The target is the transcriptional repressor NrdR.

Target sequence: MHCPFCNADDTKVIDSRLVGEGFQVRRRRQCVECNERFTTFEVAELIMPNVIKSNKIREPFNEDKLRNGIKRALEKRPVGLDAIEDAITRIKSKIRATGEREIPAKLIGNYVIEELKDLDKVAYIRFASVYFSFHDIEQFSNEIAKLQQK

Starting binder sequence: SPPSKKELTRIYLKDIRLFKISLIEKYPELMPPKEAKKYKKFLEGVDDDKVDNSTFRVYMEILKVFLGGF

Structure prediction before any mutation:
């Protein structure tokens, strides 16, 4: 694999790990010329179902849109890139496990909420407030109280 | 002693306010510039101890810009 920094023809793998519940291989690579280190991910290329938006328009599943939304919800939160990629892989697996050719966007949002709850309680509250359309502070307060139970 | 429900709500409302300011600054392409200036000024002026439901609804409208649209 070419170096993305100096375009040298070859880079060496210095570490490989299974991530994303075994469905993704994370590799650390180092350029033999400039010594820069970088990370690559290997994933299976599988067909994802189309997404049915609330306005009934169908769109192809967009992994980058999903990733960027999760990253925004985690703004200034102490959650690393590996944990975010693991969450995305779990969401994609749940979507494929439906066996559907088309899925509602709301179902994807429910999967995102579940992952955020495990990743970071603050990000969970940020996202849940919008996604469940909280209308008042009492709904917001009740959701926060659920997180503090046990 | 653990914080009360009211204290936790205030902490999370403050997070929501500061988070929105951060997103407006980091993603200027997601909001028209006049709207961004207006909301940022509004958010900077909010007293976190006195957030009412009308202010909360403004918070949710801003959040939808950055977190809506999956």
């Amino acid at each position: 694999m070419h170096c993305p920094f100096c375009n040298a023809d070859d880079t060496k793998v210095i570490d490989s790990r299974l991530v994303g519940e075994g469905f993704q291989v994370r590799r650390r690579r180092q350029c033999v010329e400039c010594n820069e280190r970088f990370t690559t991910f290997e994933v299976a290329e599988l067909i994802m179902p189309n997404v049915i938006k609330s306005n009934k328009i169908r769109e192809p599943f967009n992994e980058d849109k999903l990733r960027n939304g999760i990253k925004r919800a985690l703004e200034k939160r102490p959650v690393g890139l590996d944990a975010i990629e693991d969450a995305i892989t779990r969401i994609k697996s749940k979507i494929r496990a439906t066996g559907e050719r088309e899925i509602p966007a709301k179902l994807i949002g429910n999967y995102v909420i579940e992952e955020l709850k495990d990743l970071d309680k603050v990000a969970y509250i940020r996202f849940a407030s919008v996604y469940f359309s909280f209308h008042d502070i009492e709904q917001f307060s009740n959701e926060i109280a659920k997180l503090q139970q046990k | 002693s653990p914080p009360s429900k009211k204290e936790l709500t205030r902490i999370y409302l403050k997070d929501i306010r500061l988070f929105k300011i951060s997103l407006i600054e980091k993603y200027p392409e997601l909001m028209p510039p006049k709207e961004a200036k207006k909301y940022k000024k509004f958010l900077e002026g909010v007293d976190d101890d006195k957030v009412d439901n009308s202010t909360f609804r403004v918070y949710m409208e801003i959040l939808k810009v950055f977190l809506g649209g999956f």

Every structure and every outcome described here is computed, and none has been measured.

Trial 1 makes D15N/K26Q in the starting minibinder, our first incumbent. In helix 1, D15 forms a salt bridge with target R126 and touches V122, while K26 pairs with target E75. Predicted affinity falls, and the incumbent stays. N15 keeps a hydrogen bond to R126, but Q26 scarcely reaches E75. Neutral amides cannot form salt bridges, which probably explains the loss, though either change could be responsible.

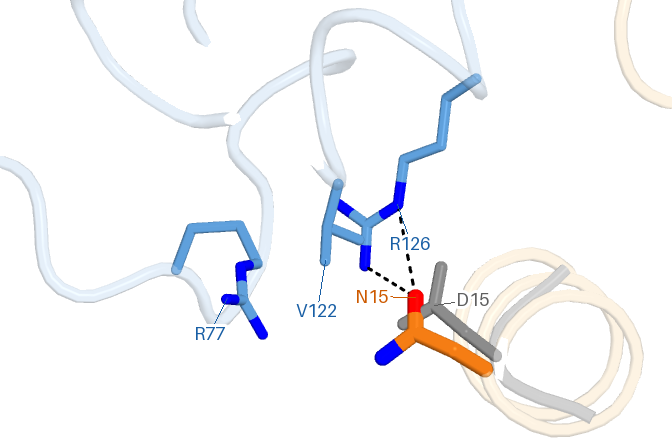
D15N beside target R77, V122 and R126, with the old side chain gray, the new one orange and target residues blue. Only one of the repeated predictions is pictured each time, with dashes for its possible hydrogen bonds; the discussion ignores those that don't recur across predictions.

Trial 2 changes two loop residues with D52R/F70H. D52 only grazes target I137, whereas the terminal F70 packs against target L66, G69 and F127 and hydrogen-bonds through its backbone to K53. The pair is predicted to be severely damaging and is dropped. No reliable pose emerges. Histidine may be too polar for the greasy site around F70, but the charge reversal at 52 could also matter.

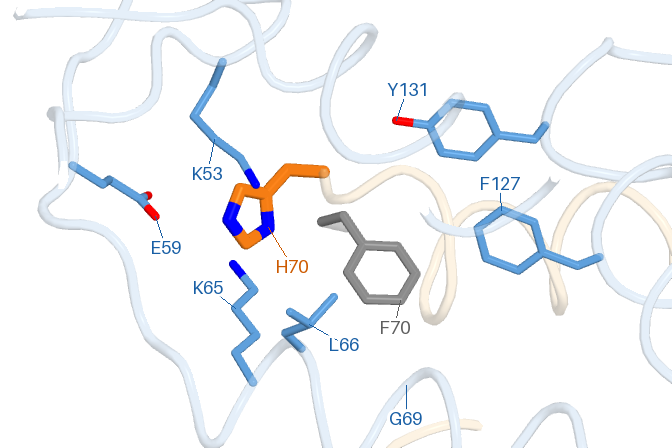
F70H laid onto the incumbent's pose, near target K53, L66, G69 and F127.

Trial 3 is F19L/F66Y. F19, in helix 1, lies against target R72, A73, E75 and R126. F66, in helix 3, packs on target R72 and makes a backbone hydrogen bond to it. The variant is superior by the score and becomes the incumbent. L19 touches just E75 and R126, Y66 keeps the old contacts, and binder D15 leaves target V122. Leucine may fit more comfortably, but the contacts offer no clear reason for the gain.

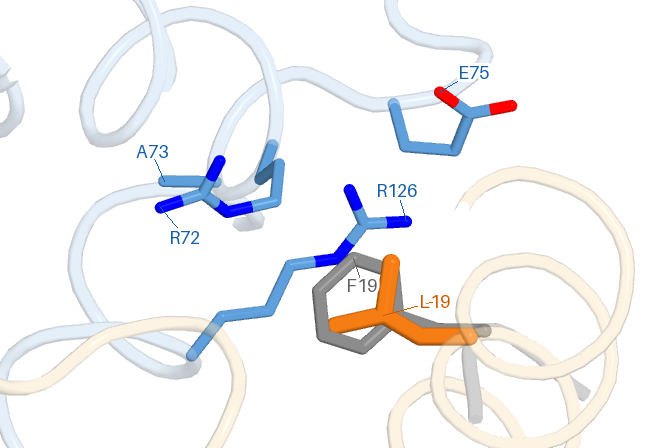
F19L among target R72, A73, E75 and R126.

Trial 4 introduces Y12D/Y66D. The ring of Y12, in helix 1, covers target V122, I125, F140 and I144, and Y66 rests on target R72. Predicted affinity falls steeply, so neither change is kept. The complex cannot be modelled with confidence. A likely cause is that D12 puts a small, charged group on a hydrophobic patch, where it must shed water without compensation. Losing the ring at 66 may add to the cost.

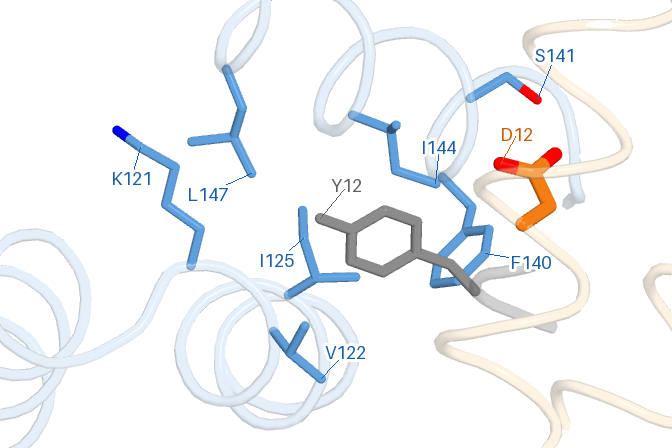
Y12D laid onto the incumbent's pose, near target V122, I125, F140 and I144.

Trial 5 alters both ends of the chain with P3L/G69E. P3 has no lasting contact with the target, while G69, in the closing loop, hydrogen-bonds through its backbone to target K53 and K65. This pair is predicted to be advantageous and is carried forward. L3 still has no steady partner. E69 packs against target K53, S54 and A105 and hydrogen-bonds to the side chain and backbone of S54, and binder F70 now reaches target I108. A better-anchored tail is the plausible explanation, although G69E is not tested alone.

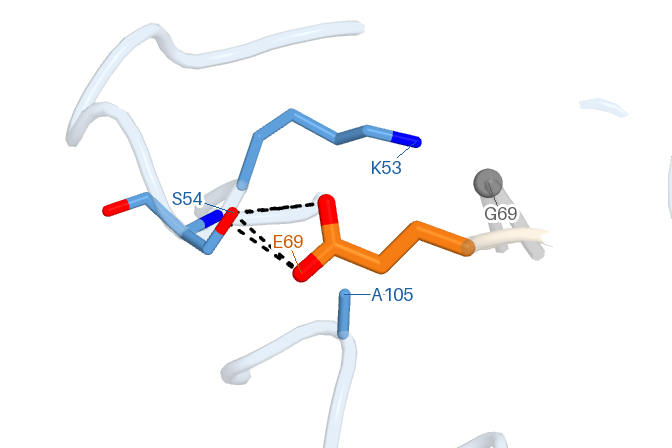
G69E with target K53, S54 and A105.

In trial 6, K20A/P32S replaces a lysine in helix 1 and a loop proline, neither in steady contact with the target. Predicted affinity rises, giving a new incumbent. The new residues also stay off the interface, but binder L13 gains target I137 and binder L67 gains target V130. The effect seems indirect: helix-friendly alanine or a more flexible loop might let the helices settle differently.

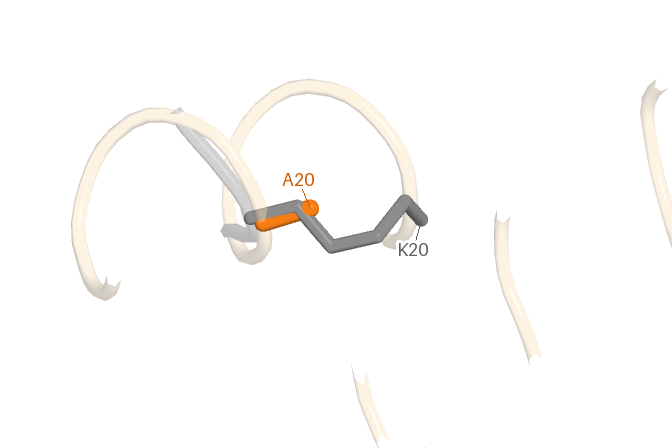
K20A, with no target residue close enough to be drawn.

Trial 7 tests V51Y/R57H. Binder V51, in a loop, just brushes target I137, and R57, in helix 3, hydrogen-bonds to the backbone of target H135. The changes are predicted to be tolerated, with no gain, and the incumbent stands. Y51 packs on I137 and H57 preserves the hydrogen bond, while binder K5 loses its salt bridge to target E138. These differences may be minor, or they may cancel.

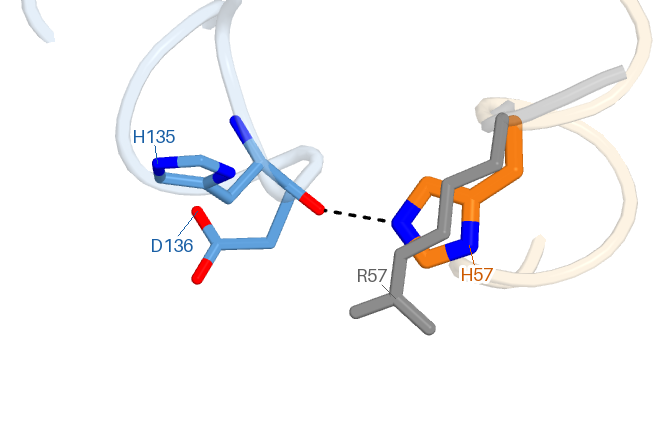
R57H next to target H135 and D136.

Trial 8 brings in L23R/K64M. L23, in helix 1, packs against target R72 and E75, and K64, in helix 3, against target V130. By the score the variant is far inferior, and it is discarded. M64 still touches V130. R23 forms a salt bridge with E75 and a hydrogen bond to the backbone of R72, but brings its positive charge close to that of R72. Binder K26 loses its pairing with E75, and binder Y27 and L30 come off R72. Repulsion and disturbed packing appear to outweigh the new bonds.

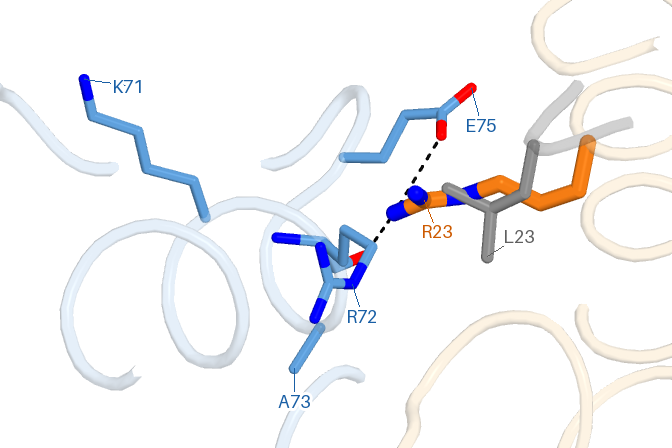
L23R beside target K71, R72, A73 and E75.

Trial 9 combines D15S/L67I. D15 holds its salt bridge to target R126, and L67, in helix 3, nestles among target R72, A73, R126, F127 and V130. The combination is predicted to be damaging and is not adopted. S15 offers R126 only a hydrogen bond, and I67 touches only A73 and F127. Binder F70 gains target K65, but L30 and Y66 lose target R72, and K5 loses target E138. Both the missing charge and a poorer fit of isoleucine, which branches close to the backbone, may contribute.

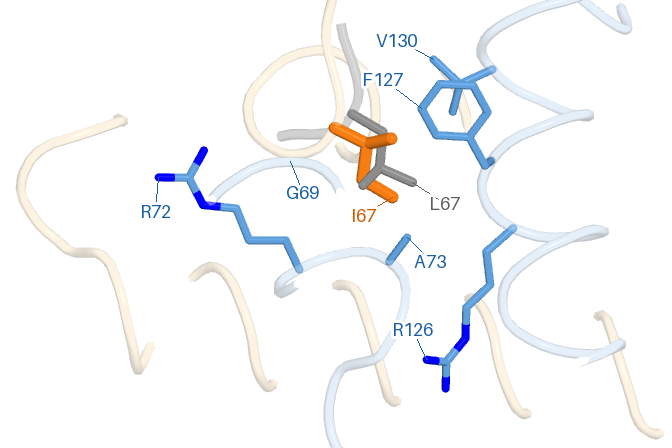
L67I among target R72, A73, R126, F127 and V130.

Trial 10 makes L13M/L19H in helix 1, where L13 packs on target I137 and F140, and L19 on target E75 and R126. Predicted affinity holds about level, and the incumbent remains. Both new residues keep these partners, and H19 adds a hydrogen bond to the backbone of target R72. Binder D15 regains target V122, while L23 slips off E75. Methionine seems a fair substitute for leucine, and the charged surroundings of position 19 apparently accept a polar ring.

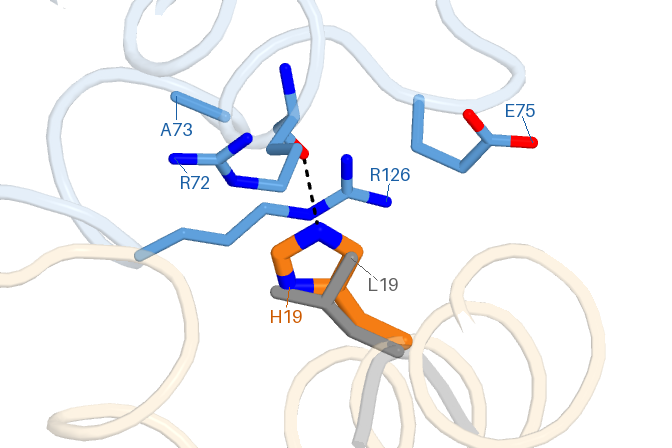
L19H with target R72, A73, E75 and R126.

Trial 11 pairs two earlier changes, D15S/L23R, replacing the aspartate that meets target R126 and the leucine lying on target R72 and E75. There is a large fall in predicted affinity, and the variant is set aside. S15 and R23 form the same polar bonds as before. Binder M60 gains target V130, but L30, Y66 and L67 all lose target R72. Both variants carrying R23 suffer heavily and strip packing from R72, which casts suspicion on the arginine without isolating it.

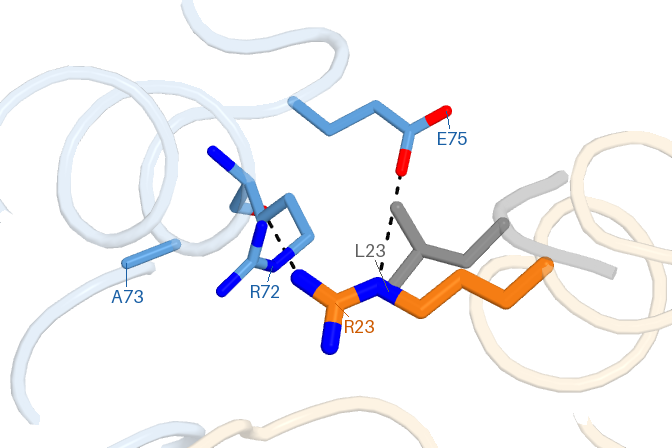
L23R near target R72, A73 and E75.

Trial 12 is K5L/Y66F. K5, early in helix 1, forms a salt bridge with target E138, touches S141 and hydrogen-bonds to N142. Y66 lies on target R72. The score barely distinguishes this variant from the incumbent, which stays. L5 trades its polar partners for packing on target I144 and A145, perhaps an even exchange. F66 keeps the contacts of tyrosine, suggesting that the hydroxyl matters little.

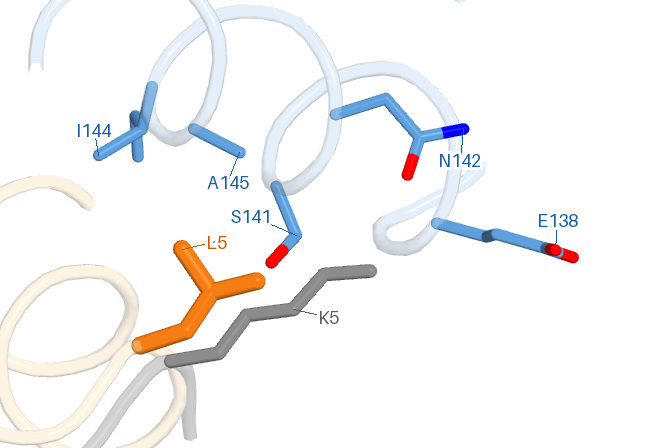
K5L alongside target E138, S141, N142, I144 and A145.

Trial 13 enlarges two helix 1 residues with L8F/D15E. L8 packs against target I144 and Q148, and D15 pairs with target R126. The result is inferior by the score and is not kept. F8 and E15 retain the same partners, salt bridge included, so the contacts do not explain the loss. Either larger side chain might fit with more strain.

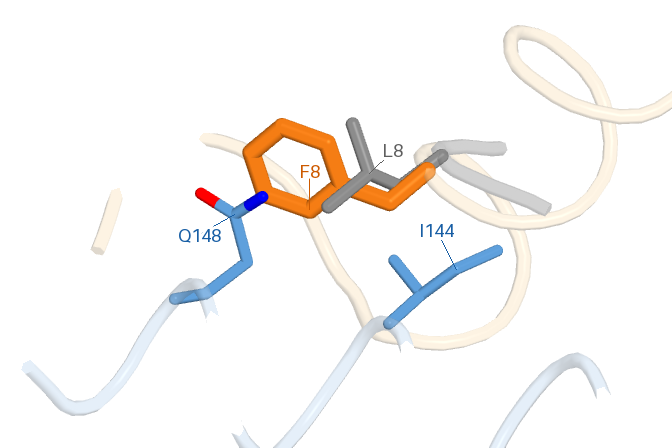
L8F against target I144 and Q148.

Trial 14 applies T9S/R57D. T9, in helix 1, packs on target F140 and S141 and hydrogen-bonds to S141, while R57 bonds to the backbone of target H135. Both changes together are predicted to be tolerated, leaving the incumbent in place. S9 keeps the hydrogen bond but loses the packing, and D57 hardly meets H135. The threonine methyl and the bond from position 57 therefore seem dispensable.

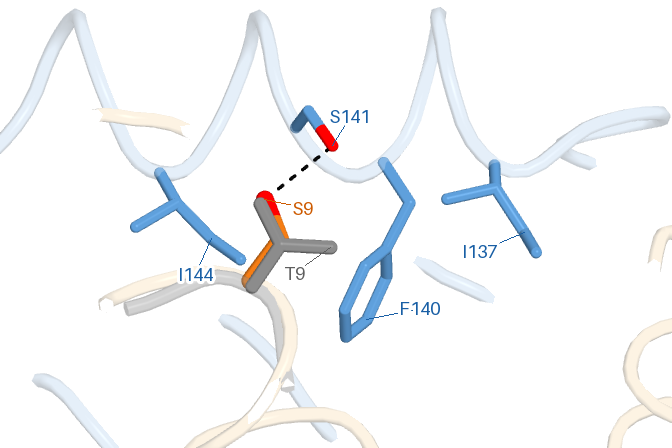
T9S near target I137, F140, S141 and I144.

Trial 15 tries L13F/F70Y. L13 touches target I137 and F140, and F70 sits among target L66, I108, G109, V112 and F127. Predicted affinity is essentially unchanged, so the incumbent is retained. F13 keeps only I137. Y70 shifts to pack on target V51, N62, K65, L66 and I108, with hydrogen bonds to K53, K65 and the backbone of N62. Binder V51 gains target I137, L67 loses target F127, and E69 loses its backbone bond to target K53. Tyrosine seems to find a different but comparable seat.

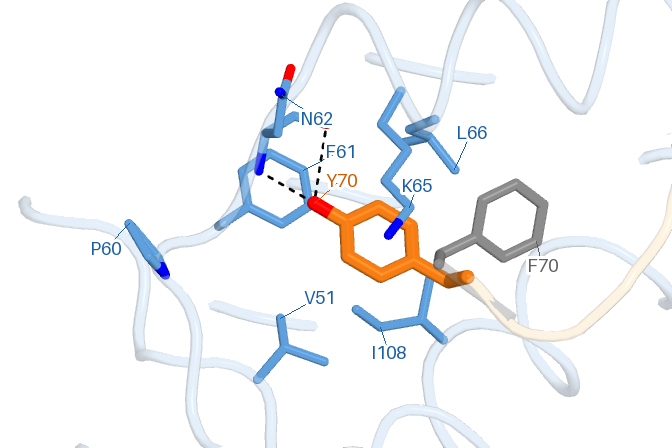
F70Y with target V51, N62, K65, L66 and I108.

Trial 16 makes N53E/K64R in helix 3. Binder N53 packs on target D136 and hydrogen-bonds to the backbone of I137, and K64 leans on target V130. The variant is level with the incumbent by the score and does not replace it. E53 and R64 preserve these contacts, and E53 also packs on I137, which binder L13 loses. Similar interactions probably account for the similar result.

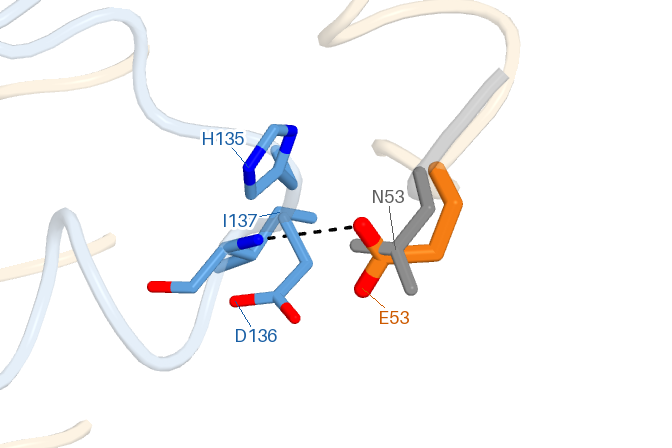
N53E beside target H135, D136 and I137.

Trial 17 introduces L13W/F70G, replacing the leucine on target I137 and F140 and the ring lodged among target L66, I108, G109, V112 and F127. Predicted affinity falls, and the incumbent stays. W13 keeps both partners, but G70 makes only glancing contact with target K53 and K65. The emptied hydrophobic site is the likelier cause, although the bulk of tryptophan cannot be excluded.

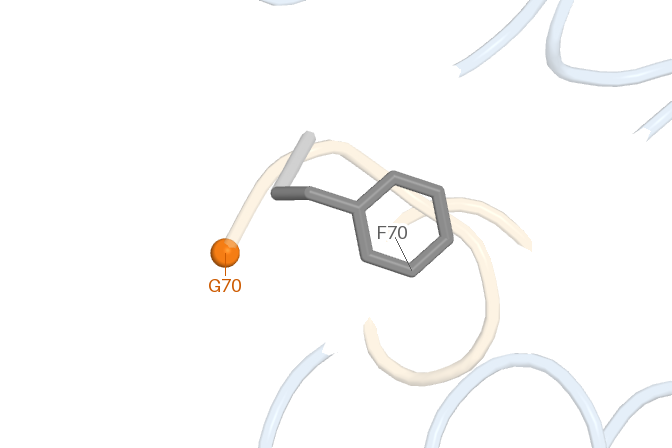
F70G with the incumbent laid onto the new pose, and no target residue close enough to be drawn.

The best design overall comes from trial 6 and carries P3L/F19L/K20A/P32S/F66Y/G69E. It is far superior to the start by the score, and its interface is predicted with confidence.

Final binder sequence: SPLSKKELTRIYLKDIRLLAISLIEKYPELMSPKEAKKYKKFLEGVDDDKVDNSTFRVYMEILKVYLGEF

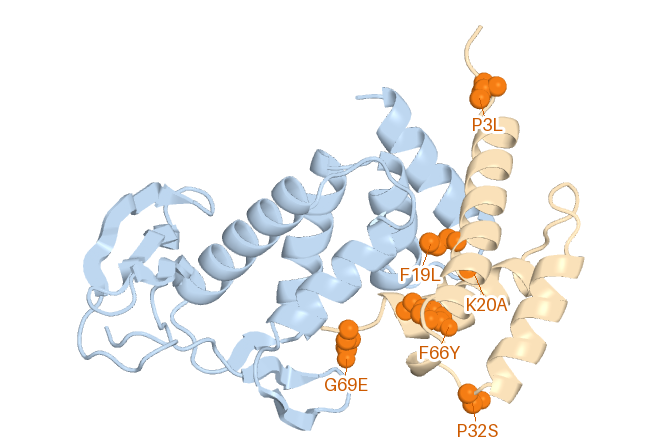
The whole final complex, with the target pale blue, the binder pale orange and the side chains that differ from the start as orange spheres.

The predictions favor a binder that covers NrdR's hydrophobic patches with helix 1, helix 3 and the tail, though the paired changes make each position's role an inference. They favor an aromatic ring at binder position 12 over target V122, I125, F140 and I144, leucine at 67 beside target A73 and F127, and phenylalanine or tyrosine at 70 near target L66 and I108. Binder I16 and F56 also pack on target F140, but are never varied.

Around target R72, the preference is for leucine at binder 23 and an aromatic ring at 66. The favored polar anchors are binder D15 against target R126, K26 against target E75, and E69 against target K53 and S54. Binder positions 5, 9, 13, 19, 51, 53, 57 and 64 look more permissive, and A20 with S32 is favored despite lying off the interface.

The predictions argue against arginine at binder 23, aspartate at 12 and 66 together, and histidine or glycine at 70. They also counsel caution over phenylalanine at 8, isoleucine at 67 and replacing D15, even with glutamate. A new salt bridge is not expected to help if it costs the packing around it.